# Fitting an antibody to a mixed surface on pantothenate kinase

How does a binder cover exposed hydrocarbon when charged groups lie right beside it? This site on pantothenate kinase from Aquificaceae poses that problem. A helix presents Leu49 and Ala53 among Arg50, Lys52, Asp56 and Arg57, while nearby strands offer Phe42, Ile44 and Tyr69. Burying nonpolar surface is generally favorable, but burying a charge without a partner is costly.

Target sequence: MKVYNKEDLSYKNIVVLEDGKPPEKIEVTEDIIKIYSSRKVFEIPAKSLRGKAILDRLNYQGELTQEIYI

Starting antibody Fv: VH: EVQLVESGGGVVQPGGSLRLSCAASGFTFSNYLMHWVRQAPGKGLEWVSVILDGRGTTYYADSVKGRFSISRDDSKNSLYLQMNSLRTEDTALYYCAKQDNTTLTSSGGFSTILDVWGQGTTVTVSS VL: QSVLTQPPSASGTPGQRVTISCSGSSSNIGYSGVNWYQQLPGTAPKLLIYSNNKRPSGVPDRFSGSKSGTSASLAISGLQSEDEADYYCAAEDSSLRVVFGGGTKLTVL

Computed backbone of the complex, before any changes:
Amino acid sequence: MKVYNKEDLSYKNIVVLEDGKPPEKIEVTEDIIKIYSSRKVFEIPAKSLRGKAILDRLNYQGELTQEIYI
Amino acid sequence: EVQLVESGGGVVQPGGSLRLSCAASGFTFSNYLMHWVRQAPGKGLEWVSVILDGRGTTYYADSVKGRFSISRDDSKNSLYLQMNSLRTEDTALYYCAKQDNTTLTSSGGFSTILDVWGQGTTVTVSS
Amino acid sequence: QSVLTQPPSASGTPGQRVTISCSGSSSNIGYSGVNWYQQLPGTAPKLLIYSNNKRPSGVPDRFSGSKSGTSASLAISGLQSEDEADYYCAAEDSSLRVVFGGGTKLTVL
């Protein structure tokens, strides 16, 4: 399991649609991505198109200026 | 006022090439996964390809893999489909479609939501 | 041919309720939510139902969807002549592909 805390998510420019804020935490297993907003936990399969798009963002090492909304 | 407008269709011989374009407006193009879907005359919908946002990872239907290449230019709000080694069975109306990002719901609720489609551009492959 | 199986046609009279089935497998409908698209004659497909049973803004509540196991159903109540169209179910499969049903031509008699 890989855990992305708020500091790990800095400069990723990820916004959760549900609360309009960056995620508090993202947890990634082989099968599931858990996304923690200020109020809720969302799950999406890691082996899905949206899951792959989220993982691509999390794995990018360069500087990002565009926001993505999850 | 979200719009997608396809262009670049035409008539080509088998083995030929075409490049399709899709001009997007009314939304932040770079935030969205973009798809091509085709429909042969009198037939149903067939998914062709997707390009993810960000790094632009791509996936293809088996029927086009190795022959078609999807790409995007976020600075031009444009999606492309390079079609090589065209076959008669590639004859179809080609749509571009936007995938909605709304909704990370509880487990079991996810789906691939193609919420906006263009009008399509016609590709005819005939000898 | 199509990965998801739909009846090729359906029919009803104005005011009636019609259902359109969609059958798949554990790797698609059993894996993802099901979307439905309406294609009016000569037009592009339009999103009708998403995530099994949710309606986008502007879609009348006489359209409803459901899913059970590896099958899905679209129901149209209060059938109207403008509902005459082709209807497609769709899902994402576990191999990162989008799959469609073969389509159902709905005739309003």

Antibody residues carry HC (heavy chain) or LC (light chain) and are numbered sequentially along each chain; residues without a prefix belong to the target. Every structure and binding effect here is a prediction, and none has been measured. Each variant is built on and compared with the current lead, initially the starting design.

## 1. HC L33F

HC Leu33, in CDR-H1, rests against Leu49 and Ala53 on the helix. With phenylalanine here, the variant ranks lower and is set aside. The ring keeps both neighbors and adds Arg50, but HC Ser30 loses its hydrogen bond to Gln66 and HC Leu52 leaves Lys52. Accommodating the ring may disturb nearby contacts in this background.

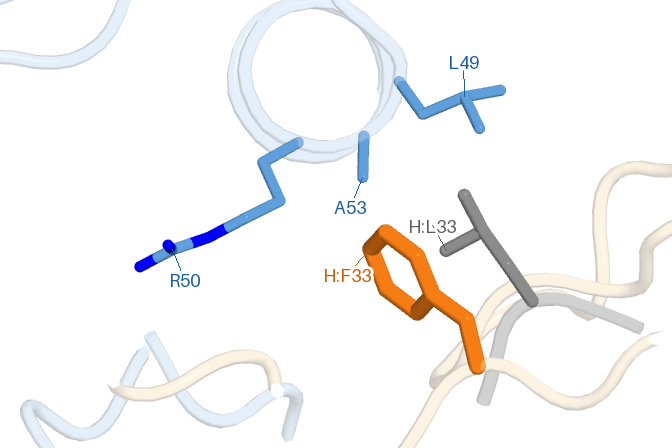
HC L33F beside Leu49, Arg50 and Ala53, with the old side chain gray, the new one orange and target residues blue. These views use one predicted model apiece and draw its polar contacts as dashes; the description keeps to bonds found in a majority of the models.

## 2. HC L33D

The same leucine, lying over Leu49 and Ala53, becomes aspartate. This variant ranks far lower, and its placement on the target is uncertain. A carboxylate probably gives up water here without finding a compensating partner.

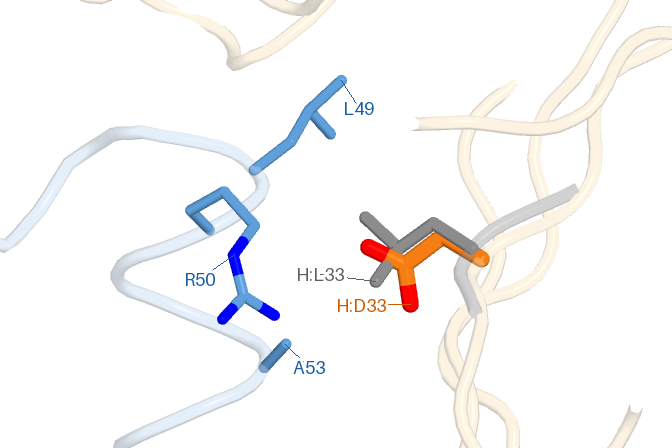
HC L33D overlaid on the earlier design's pose, with Leu49, Arg50 and Ala53.

## 3. HC G54F

HC Gly54, in CDR-H2, has no lasting contact with the target. Phenylalanine ranks higher, giving a new lead. Its ring lies against Asp56, Arg57, Tyr60, Leu64 and Ile68, and HC Asp53 gains a salt bridge to Arg57. The likely benefit is coverage of a partly nonpolar surface that glycine leaves unused.

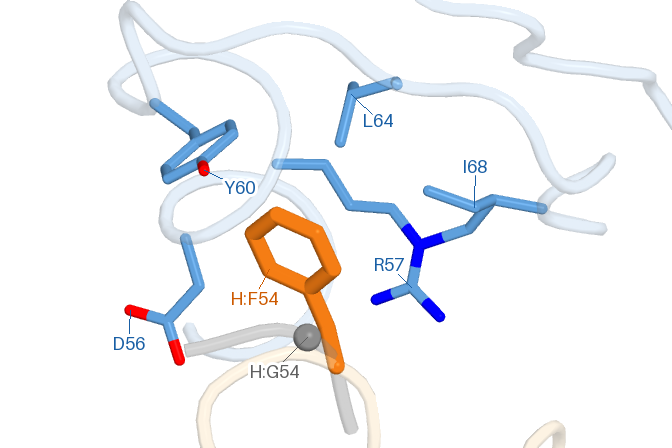
HC G54F with Asp56, Arg57, Tyr60, Leu64 and Ile68.

## 4. HC L33F + LC R97H

In the current lead, HC Leu33 touches only Leu49, and LC Arg97 in CDR-L3 has no steady target partner. The pair ranks higher, and both mutations are kept. HC Phe33 spans Leu49, Arg50 and Ala53, LC His97 makes no persistent contact, and the salt bridge to Arg57 disappears. Since HC L33F alone ranks lower in variant 1, its value may depend on HC Phe54, LC His97 or both.

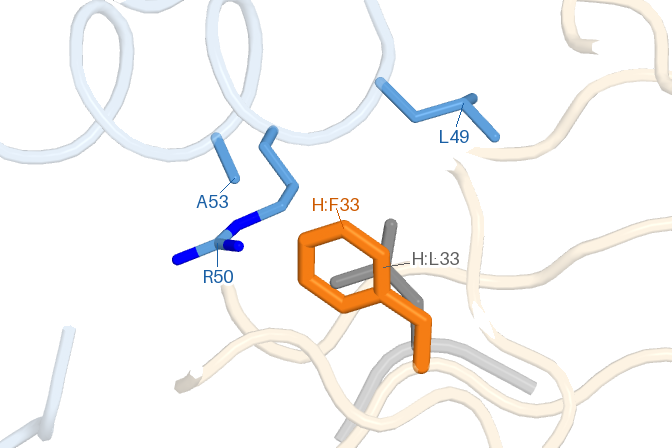
HC L33F with Leu49, Arg50 and Ala53.

## 5. HC L104M

HC Leu104, in CDR-H3, meets the strand residues Phe42, Ile44 and Ile70. Methionine leaves the ranking about level, so leucine stays. The new side chain touches the same residues, suggesting that similarly sized nonpolar groups serve equally well.

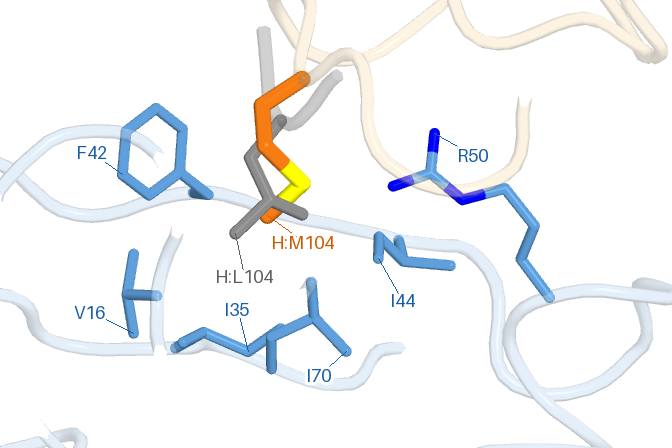
HC L104M among Val16, Ile35, Phe42, Ile44, Arg50 and Ile70.

## 6. HC R55G + N101L + T102S

HC Arg55 leans on Tyr60, HC Asn101 touches Arg50 and hydrogen-bonds to it through its backbone, and HC Thr102 contacts Leu17 and Tyr69. Together the mutations rank higher and define the next lead. HC Leu101 takes over Leu17 and Tyr69, HC Ser102 only grazes Leu17, and HC Gly55 has no stable contact. Meanwhile, HC Asp53 forms a salt bridge with Arg50. Better matching of nonpolar and charged partners may explain the gain, but no single mutation can be credited.

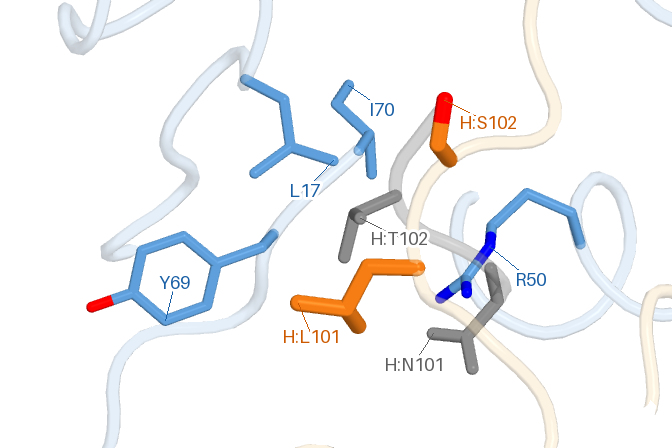
HC N101L + T102S with Leu17, Arg50, Tyr69 and Ile70.

## 7. HC G109K

HC Gly109, in CDR-H3, does not engage the target. The lysine variant ranks about the same and is not adopted. Lysine finds no steady partner either, so its charge probably remains in solvent.

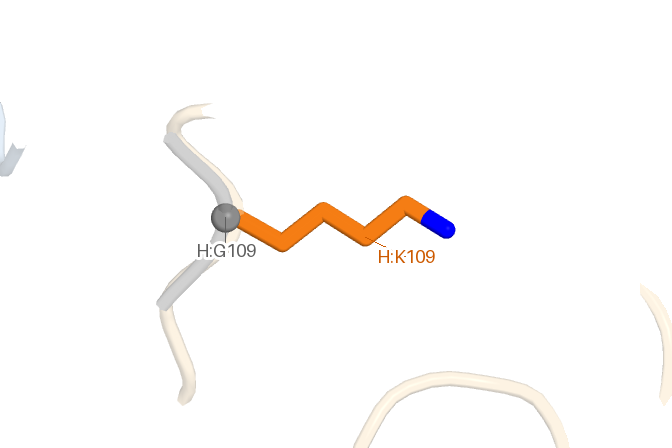
HC G109K, with no target residue near enough to draw.

## 8. HC L52W + L101F

HC Leu52 lies along Leu49, Lys52 and Ala53, while HC Leu101 covers Leu17 and Tyr69. Making both aromatic ranks far lower, and the lead stands. No reliable binding geometry emerges. Crowding is plausible, though either mutation or both could be responsible.

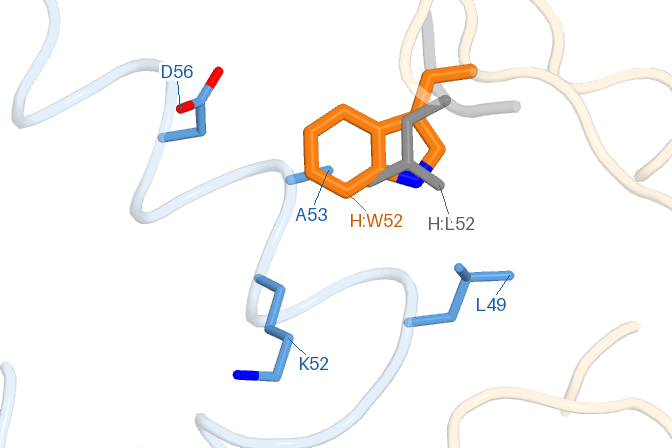
HC L52W with Leu49, Lys52, Ala53 and Asp56.

## 9. HC N31S + F54L + L104E

HC Asn31 touches Tyr69; HC Phe54 covers Asp56, Arg57, Tyr60 and Leu64; and HC Leu104 meets Phe42, Ile44 and Ile70. The combination ranks far lower and is dropped. HC Ser31 hydrogen-bonds to Gln66 and the Glu67 backbone, but HC Leu54 misses Leu64, HC Glu104 loses hold of the strands, and the Arg50 salt bridge breaks. Glutamate is a poor chemical match for that nonpolar patch, although its share of the loss is not isolated.

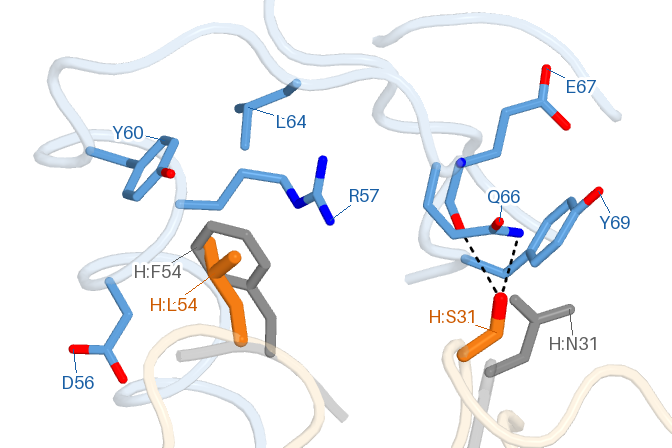
HC F54L + N31S with Asp56, Arg57, Tyr60, Leu64, Gln66, Glu67 and Tyr69.

## 10. LC E92D

LC Glu92, in CDR-L3, sits against Ser48 and Leu49 and hydrogen-bonds to the Leu49 backbone. Aspartate ranks far lower, so glutamate remains. The shorter residue keeps no steady target contact. With the charge unchanged, reach is the likely issue: losing a methylene appears to pull the carboxylate away from the backbone NH at the start of the helix.

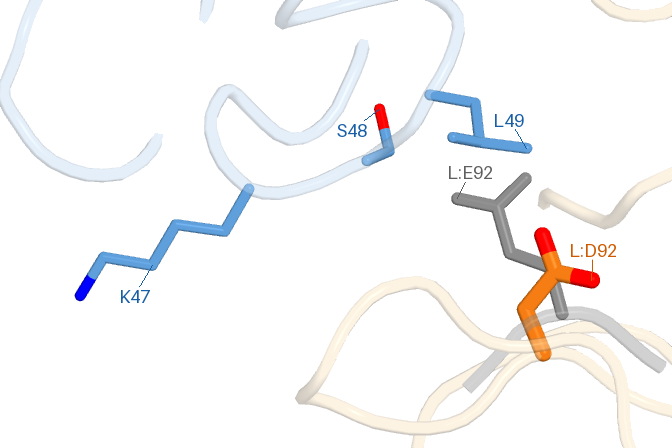
LC E92D with Lys47, Ser48 and Leu49.

## 11. HC L101V

HC Leu101 spans Leu17 and Tyr69. The ranking is lower with valine, and leucine is retained. Valine touches Leu17 but not Tyr69, and the salt bridge from HC Asp53 to Arg50 is lost. It seems too short to cover the whole patch.

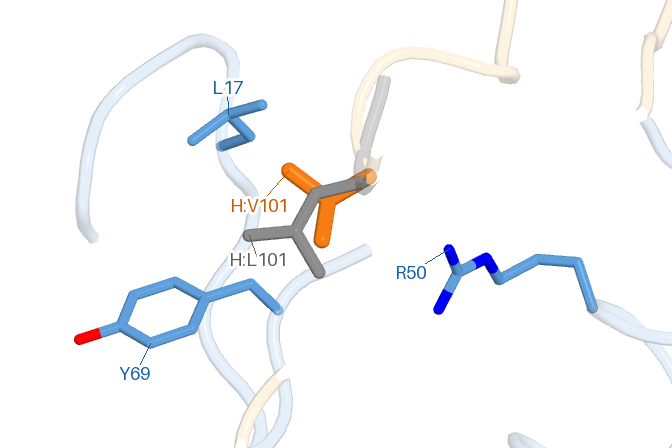
HC L101V with Leu17, Arg50 and Tyr69.

## 12. HC V50F

HC Val50, in CDR-H2, is one of the residues surrounding Leu49. Phenylalanine ranks far lower and is rejected. The complex cannot be modelled with confidence, perhaps because this enclosed position has no room for a ring.

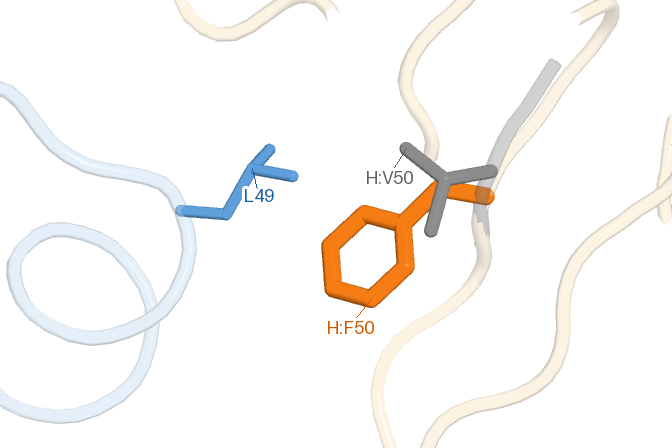
HC V50F beside Leu49.

## 13. LC L96I

LC Leu96, in CDR-L3, contacts Lys47, Ser48 and Leu49. Its isomer ranks about equally, leaving the lead unchanged. Isoleucine also reaches Lys52, while HC Thr57 loses contact with that residue and HC Leu104 with Ile70. These shifts may offset one another.

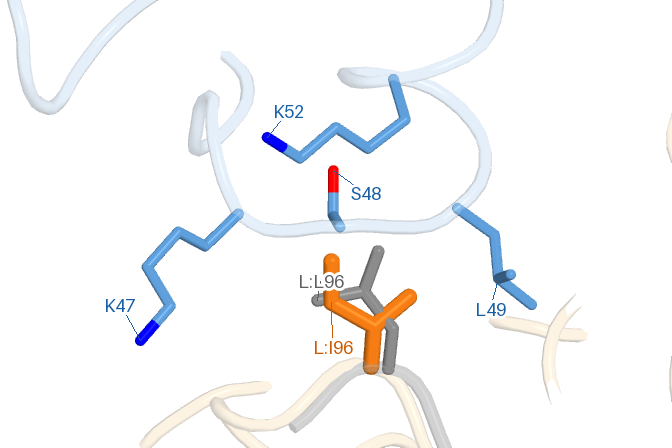
LC L96I with Lys47, Ser48, Leu49 and Lys52.

## 14. HC L104F

HC Leu104 still rests on Phe42, Ile44 and Ile70. With phenylalanine, the variant ranks higher and becomes the current lead. The ring keeps Phe42 and Ile44 and trades Ile70 for Ile35, while HC Thr103 gains a hydrogen bond to Arg50. A broad aromatic face probably fits this patch better than leucine or methionine does.

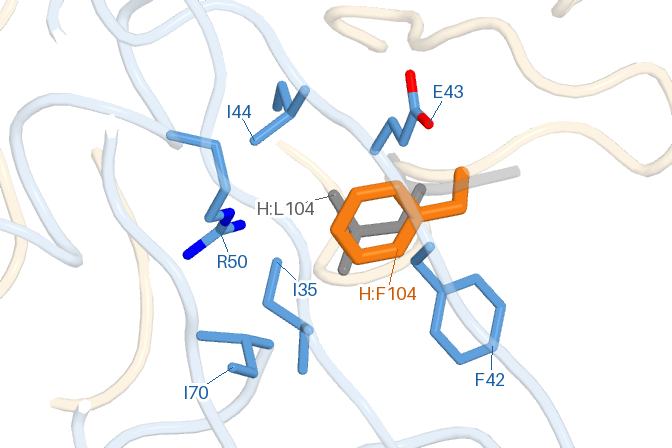
HC L104F among Ile35, Phe42, Glu43, Ile44, Arg50 and Ile70.

## 15. HC N31K

HC Asn31, in CDR-H1, lies against Tyr69. Lysine makes no clear difference to the ranking and is not carried forward. It keeps that contact and adds a hydrogen bond to Tyr69, while HC Phe104 slips off Ile35. An exposed hydrogen bond may add little because water competes for it.

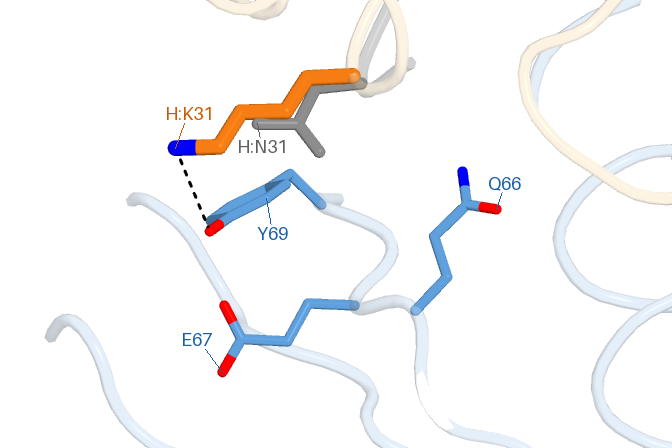
HC N31K with Gln66, Glu67 and Tyr69.

## The resulting design

Variant 14 is the best overall, carrying HC L33F + G54F + R55G + N101L + T102S + L104F and LC R97H. It ranks far higher than the starting design, and its interface is predicted with confidence.

Final sequence: VH: EVQLVESGGGVVQPGGSLRLSCAASGFTFSNYFMHWVRQAPGKGLEWVSVILDFGGTTYYADSVKGRFSISRDDSKNSLYLQMNSLRTEDTALYYCAKQDLSTFTSSGGFSTILDVWGQGTTVTVSS VL: QSVLTQPPSASGTPGQRVTISCSGSSSNIGYSGVNWYQQLPGTAPKLLIYSNNKRPSGVPDRFSGSKSGTSASLAISGLQSEDEADYYCAAEDSSLHVVFGGGTKLTVL

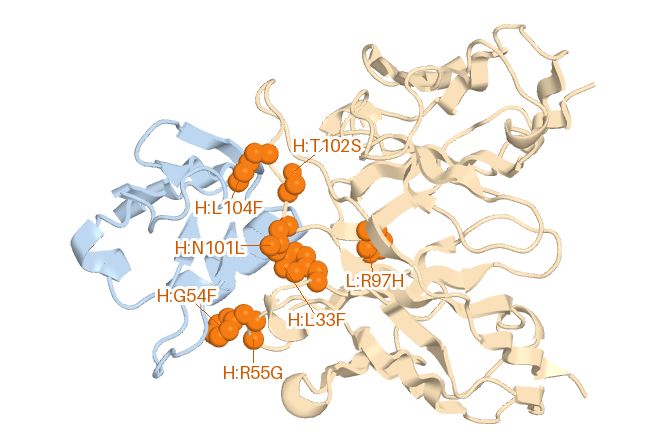
The whole final complex, with the target pale blue, the antibody pale orange and side chains that differ from the start as orange spheres.

## What this target wants

The predictions favor a close nonpolar fit around Leu49, supplied by HC Phe33, Val50, Leu52 and Tyr59 together with leucine or isoleucine at LC 96. The ring at HC 33 is favored only in the company of other mutations. Farther out, they favor phenylalanine at HC 54, against Tyr60 and Leu64, and at HC 104, against Phe42 and Ile44. HC 101 does better with leucine than valine, apparently to span Leu17 and Tyr69.

Among polar contacts, the clearest preference is for glutamate at LC 92, long enough to reach the Leu49 backbone. HC Asp53 and Thr103 also pair with Arg50 in the final model, though neither is tested by mutation.

The predictions argue against aspartate at HC 33 or LC 92, a ring at HC 50, and larger aromatics at HC 52 and 101 together. An acid at HC 104 is also suspect, while lysine at HC 31 or 109 offers no predicted benefit.